Target, a DUF3575 domain-containing protein from Cytophagales: MKHALAFLCLCLSFSALAQPIKRVSPFTARNSVYVEALGSGLVYSINYERLLGLKEELAYGIRAGTAYLGGRSGSLVLIGELFALIGEDNLHADFGIGLTSTTPLTGEDNNQRFKSTYALVPRIGYRYQKPTGGLMARIGFTPLIPLGQTDFSNRFNPWVGLSIGHSF

Starting binder, a nanobody: QLQLVESGGGLVQAGGSMRLSCAASRNIEYYVVGWHRQAPGKQRELVAKILFIFPHYADSVKGRFTISRDNTKNTVYLQMNSLKVEDTAVYYCAAGSPYNSEIYWGQGTQVTVSS

The two are predicted to dock like this:
Amino acid sequence: MKHALAFLCLCLSFSALAQPIKRVSPFTARNSVYVEALGSGLVYSINYERLLGLKEELAYGIRAGTAYLGGRSGSLVLIGELFALIGEDNLHADFGIGLTSTTPLTGEDNNQRFKSTYALVPRIGYRYQKPTGGLMARIGFTPLIPLGQTDFSNRFNPWVGLSIGHSF
Amino acid sequence: QLQLVESGGGLVQAGGSMRLSCAASRNIEYYVVGWHRQAPGKQRELVAKILFIFPHYADSVKGRFTISRDNTKNTVYLQMNSLKVEDTAVYYCAAGSPYNSEIYWGQGTQVTVSS
């Protein structure tokens, strides 16, 4: 109890020390909406990002996304990602780690219907994003790593993502 | 449950060609689908796989084998050209989602390349 509380206090204190940099941050447009082709959603996704903080040239934030993969059986895709950007200008190295869930919404077996599966989706790439807002675009390597039992070469699936959107 | 049925195997002379088919019992459009082979006394190895329109090949078959799919028929094909005696093996169709590590296997089809 005491050590967990002390650790929490240290974490909160570290966050407080980072806030003065945030006031002189080059990012004034901290929200983005974009579509991603391929990438974390396999085929496509619609996404929202929020930049949460900044330390010098490093900006970090969260991404939430969704898709519906149609066809003869449909699935809801949900994406959550923590990301970081490094760079001073409109071009940034772009790193992320995310979790994508896929939930079948149709099927003959109710026990399989609504049973979610998960993949870990690391991401490394580049993005164009003006700190003051406007057009944003991303390109990245987004391997799909299914979680759970793995005994086949589909455990690591090289993939790529391309995004275009708007920051504000 | 996904069921996979291979067909097209058999005996062929070295230098010849053969096409394997794998019919799936339901839609496999969003699956990683492919072929593995197991020669006598060896471990099962990946031959080729495809996700959407993006194939990947083992180095030993690159340039000689072609994987393709027809989603309207839920079928995956392996076109094998310039066959060598070393290609002799049982060929297995396999399918799995990139979001799920669960893998479905066919029963296999024998391919024998004679000199």

The target site is mostly loops, with hydrophobic residues (L38, L42, V43, L144, W159) and a largely polar stretch from Q149 to N157. Strands contribute T100, T102 and T117 to A119.

Numbering is sequential along each chain rather than by an antibody scheme. Mutated residues are the binder's, the residues they contact are the target's, and the incumbent is the best design so far. Nothing here is measured: structures and outcomes alike are computed predictions.

## Variant 1

Q: In CDR2, L51 rests on L42 and W159; in CDR3, S101 meets G148 and hydrogen-bonds to Q149's backbone. True or false: L51Y with S101N weakens binding?

A: True, binding is predicted to weaken, and the starting design stays. No reliable pose emerges to explain why.

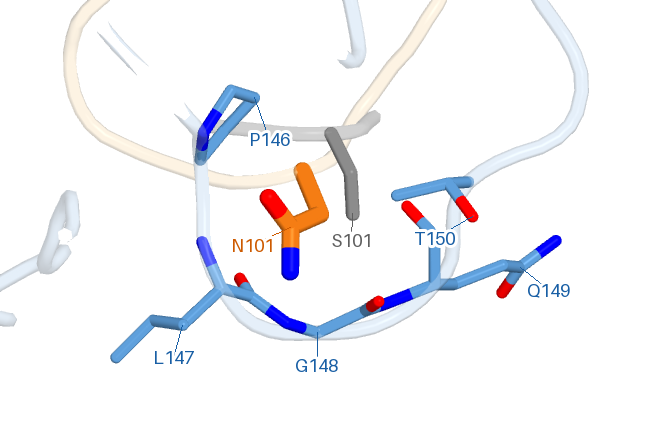
S101N overlaid on the earlier pose near target P146 to T150, with the old side chain gray, the new orange and the target blue. The close-ups each come from a single predicted structure, whose polar contacts are dashed; a bond that most other predictions lack is treated as absent in the text.

## Variant 2

Q: Y30 in CDR1 touches L42, V43 and L69; F52 in CDR2 touches V43 and W159; I103 in CDR3 touches D151 and F152. Any benefit from Y30G, F52L and I103S?

A: None; they are a predicted liability. The pose is uncertain, but stripping Y30's ring from hydrophobic partners is a plausible cost.

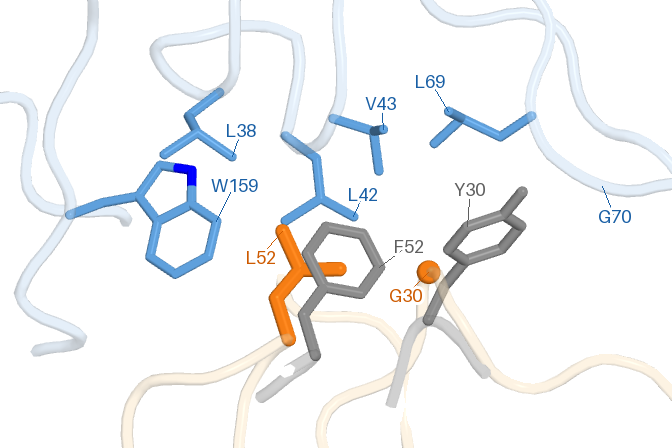
F52L and Y30G near target L42, V43, L69 and W159.

## Variant 3

Q: N100 in CDR3 lies against T117. Does N100S raise binding?

A: It does in the prediction, and is carried forward. Serine keeps T117 and adds a backbone hydrogen bond to N154, perhaps because a smaller side chain lets the loop settle.

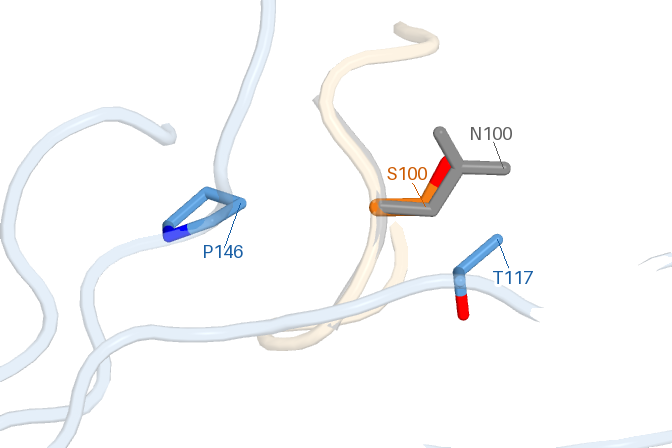
N100S near target T117 and P146.

## Variant 4

Q: Neither Y31 in CDR1 nor H56 in CDR2 makes lasting contact. How does Y31D with H56F rank against the incumbent?

A: Above it in predicted binding, so both stay. D31 remains free, F56 grazes P158, and binder F52 trades L42 for L38. These small changes leave the gain largely unexplained.

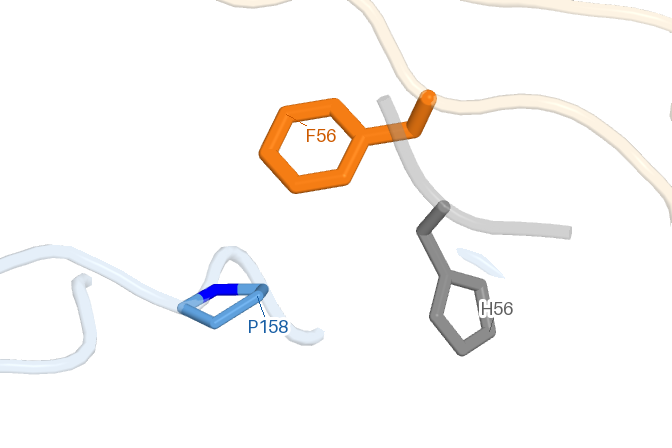
H56F beside target P158.

## Variant 5

Q: Y99 in CDR3 nestles against L42, T100, T102 and A119, hydrogen-bonding to the S40 and L42 backbones. K49 in CDR2 and S101 only brush the target. True or false: K49R, Y99W and S101T weaken binding?

A: True, predicted binding falls sharply. R49 stays marginal and T101 gains contacts, but W99 loses tyrosine's side-chain hydrogen bonds, and binder P98 leaves L144. The missing hydroxyl is a likely contributor.

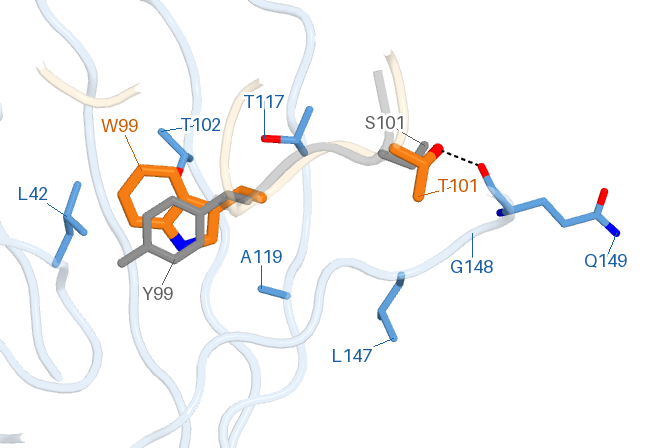
Y99W and S101T near target L42, T102, T117 and Q149.

## Variant 6

Q: V32 in CDR1 skims N157, F52 contacts L38, V43 and W159, and G96 in CDR3 has no regular partner. Any benefit from V32I, F52L and G96A?

A: No predicted benefit or harm, so the incumbent stands. I32 leans on N157, L52 gives up only L38, and A96 remains unengaged. Leucine appears adequate for this hydrophobic patch.

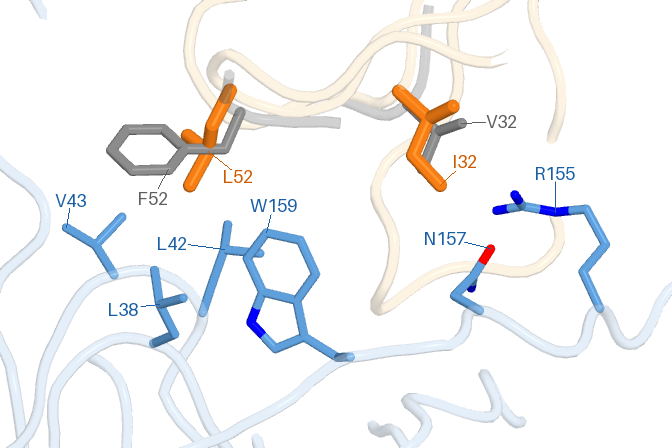
F52L and V32I near target L38, V43, N157 and W159.

## Variant 7

Q: Y99 combines ring packing with hydrogen bonds to the S40 and L42 backbones. Does Y99S raise binding?

A: It doesn't; it greatly lowers predicted binding. Serine hydrogen-bonds to T102 and T117 but forfeits the packing and both of those backbone partners. This lone mutation suggests the site needs tyrosine's bulk and reach.

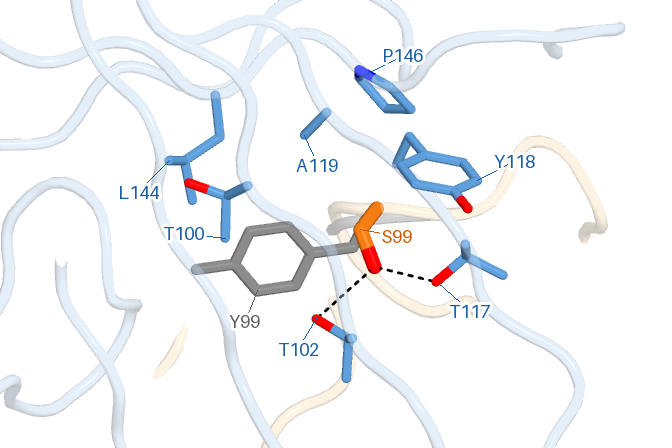
Y99S near target T100, T102, T117 and A119.

## Variant 8

Q: V32 grazes N157, S100 rests on T117, and S101 skims the loop around Q149. Where does a variant with V32T, S100T and S101T rank?

A: Far below the incumbent in predicted binding. Position 32 disengages, 100 keeps T117, and 101 meets G148 and Q149. The contacts hardly explain the drop, though branched side chains might strain CDR3.

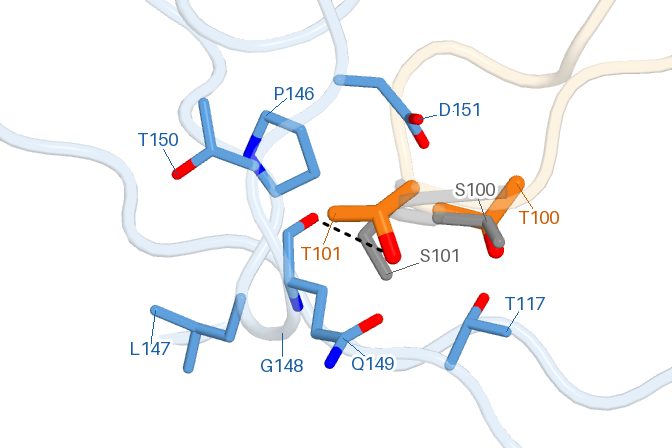
S101T and S100T near target T117, G148 and Q149.

## Variant 9

Q: L51 touches L42 and W159, P98 in CDR3 touches L42 and L144, and S100 touches T117. True or false: L51I, P98L and S100H weaken binding?

A: True, as modelled. I51 exchanges L42 for N157, while L98 and H100 keep their partners. The pose shifts, costing binder Y30 its packing on L42 and Y99 its hydrogen bond there, which may outweigh new contacts with target F152.

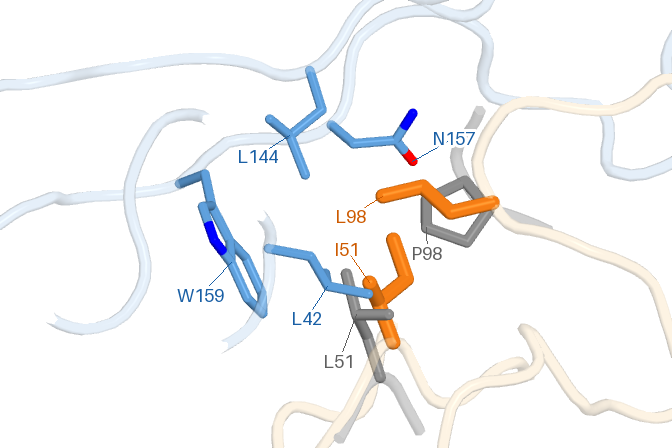
P98L and L51I near target L42, L144, N157 and W159.

## Variant 10

Q: F52 contacts L38, V43 and W159, S100 contacts T117, and I103 now lies against R155. Any benefit from F52L, S100A and I103S?

A: Yes, a predicted benefit, and this becomes the incumbent. L52 holds V43 and W159, A100 keeps T117 and bonds through its backbone to N154, and S103 hydrogen-bonds to D151 and N154. Serine plausibly suits this polar loop better than isoleucine. F52L and I103S also appear in variant 2, casting suspicion on Y30G there.

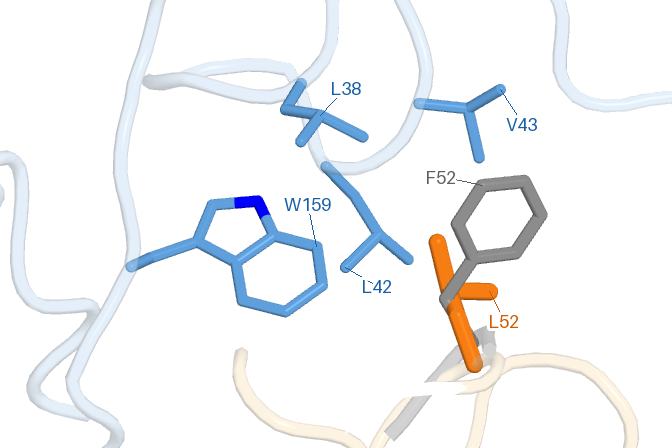
F52L near target L38, L42, V43 and W159.

## Variant 11

Q: In CDR3, S97's backbone hydrogen-bonds to N154, and S103 bonds to D151 and N154. Does S97H with S103H raise binding?

A: It doesn't; computed binding drops. H97 rests on T102 and H103 on N154 without those bonds, and binder Y99 loosens from L42 and Y118. The rings may be too bulky here.

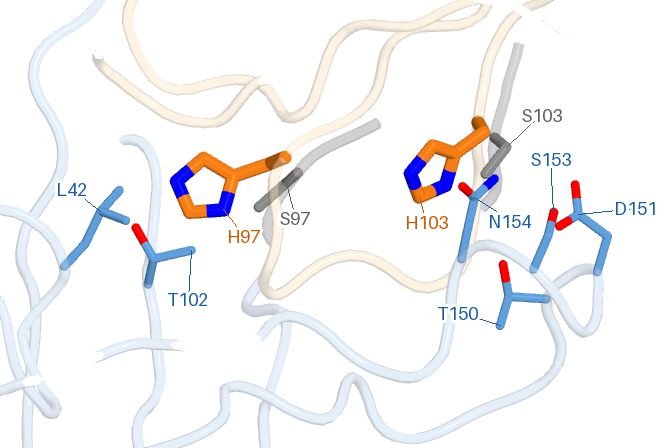
S103H and S97H near target T102, D151 and N154.

## Variant 12

Q: K49 now hydrogen-bonds to N157 and the S153 and F156 backbones, while L52 touches V43 and W159. How does K49S with L52I rank?

A: Far below the incumbent in predicted binding. S49 loses steady contact, and I52 swaps V43 for L42. Serine is probably too short to replace lysine's bonds, though neither mutation is tested alone.

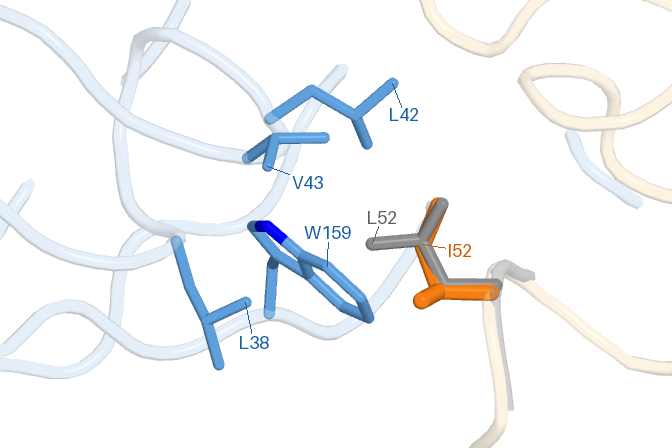
L52I near target L38, L42, V43 and W159.

## Variant 13

Q: E29 in CDR1 has no lasting partner; in CDR3, A94 brushes S153 and E102's backbone bonds to N154. True or false: E29M, A94Q and E102S weaken binding?

A: True, weaker binding is expected. M29 stays free, Q94 hydrogen-bonds to D151, and S102 loses N154. The new bond may not repay the lost one.

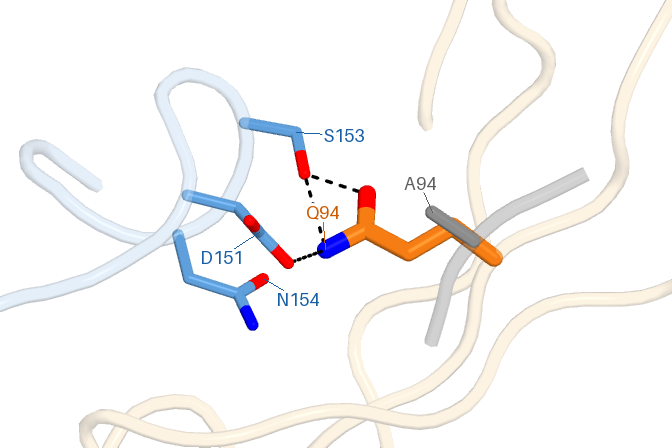
A94Q near target D151, S153 and N154.

## Variant 14

Q: V32 skims the polar loop, A100 engages T117 and N154, and S103 bonds to D151 and N154. Any benefit from V32I, A100L and S103R?

A: None; they are a large predicted liability. I32 meets N157, L100 keeps T117 and R103 lies on F152, but the hydrogen bonds from 100 and 103 vanish. Larger side chains probably spoil the fit around N154.

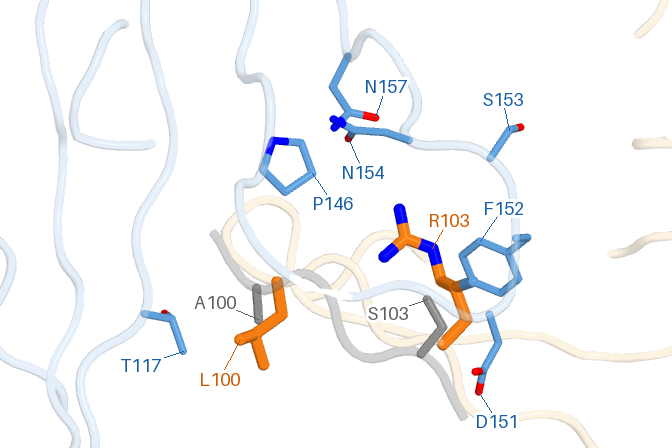
S103R and A100L near target T117, D151, F152 and N154.

## Variant 15

Q: G34 in CDR1 grazes S153, and P98 sits against L42 and L144. Does G34L with P98Q raise binding?

A: It doesn't; modelled binding falls steeply. L34 reaches F152, while Q98 abandons both leucines for T102 and T117. Losing proline's rigidity and nonpolar contact may contribute.

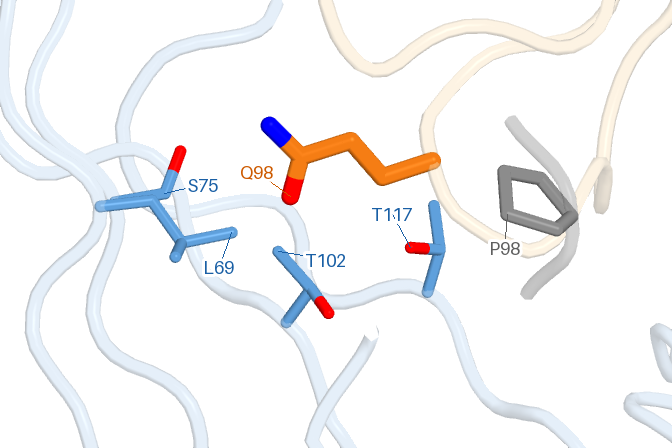
P98Q near target T102 and T117, with the old binder overlaid on the new pose.

## Variant 16

Q: Y30 covers L42, V43 and L69, and S97's backbone bonds to N154. Where does Y30W with S97A rank?

A: Far below the incumbent in predicted binding. Tryptophan might overfill its patch, but without a dependable pose the cause remains open.

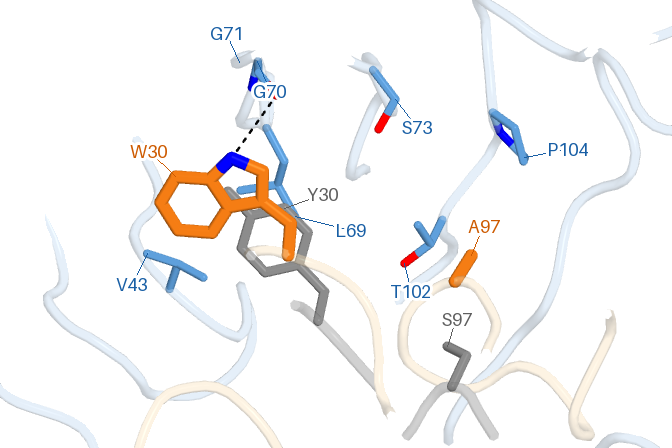
Y30W and S97A near target V43, L69 and T102.

## Variant 17

Q: Y30 touches L42, V43 and L69, and S103 bonds to D151 and N154. True or false: Y30P with S103Y weakens binding?

A: True, by a wide predicted margin. P30 merely brushes L42, and Y103 rests on F152 without serine's bonds. Both losses probably matter.

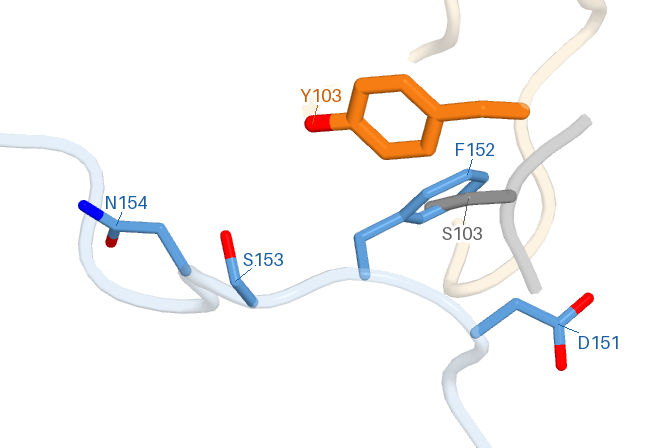
S103Y near target D151 to N154.

## The best design

Variant 10 is best overall, far above the start in predicted binding and with a confidently modelled interface. It carries Y31D, F52L, H56F, N100A (by way of serine) and I103S.

Its sequence: QLQLVESGGGLVQAGGSMRLSCAASRNIEYDVVGWHRQAPGKQRELVAKILLIFPFYADSVKGRFTISRDNTKNTVYLQMNSLKVEDTAVYYCAAGSPYASESYWGQGTQVTVSS

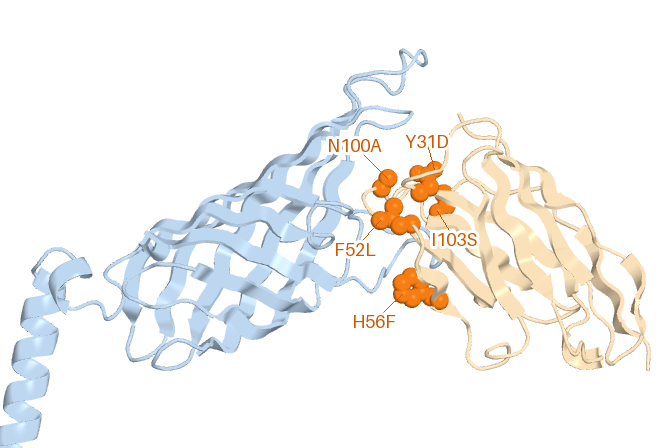
The final complex, with the target pale blue, the binder pale orange and side chains differing from the start as orange spheres.

## What this target wants

The predictions most clearly favor tyrosine at binder position 99, its ring packed and its hydroxyl reaching the target's S40 and L42 backbones. Around it, they favor binder Y30, L51, P98, F54 and leucine or phenylalanine at 52 covering the hydrophobic surface of target L42, V43, L144 and W159.

The target's polar loop appears to want hydrogen bonds: from a long lysine at binder 49, a serine at 103, and the CDR3 backbone at 97, 100 and 102, which converges on target N154. Alanine or serine suits position 100.

The predictions disfavor replacing binder Y99. With less certainty, because the mutations come in groups, they also disfavor replacing Y30 or P98, shortening K49, and adding bulk at 97, 100 or 103.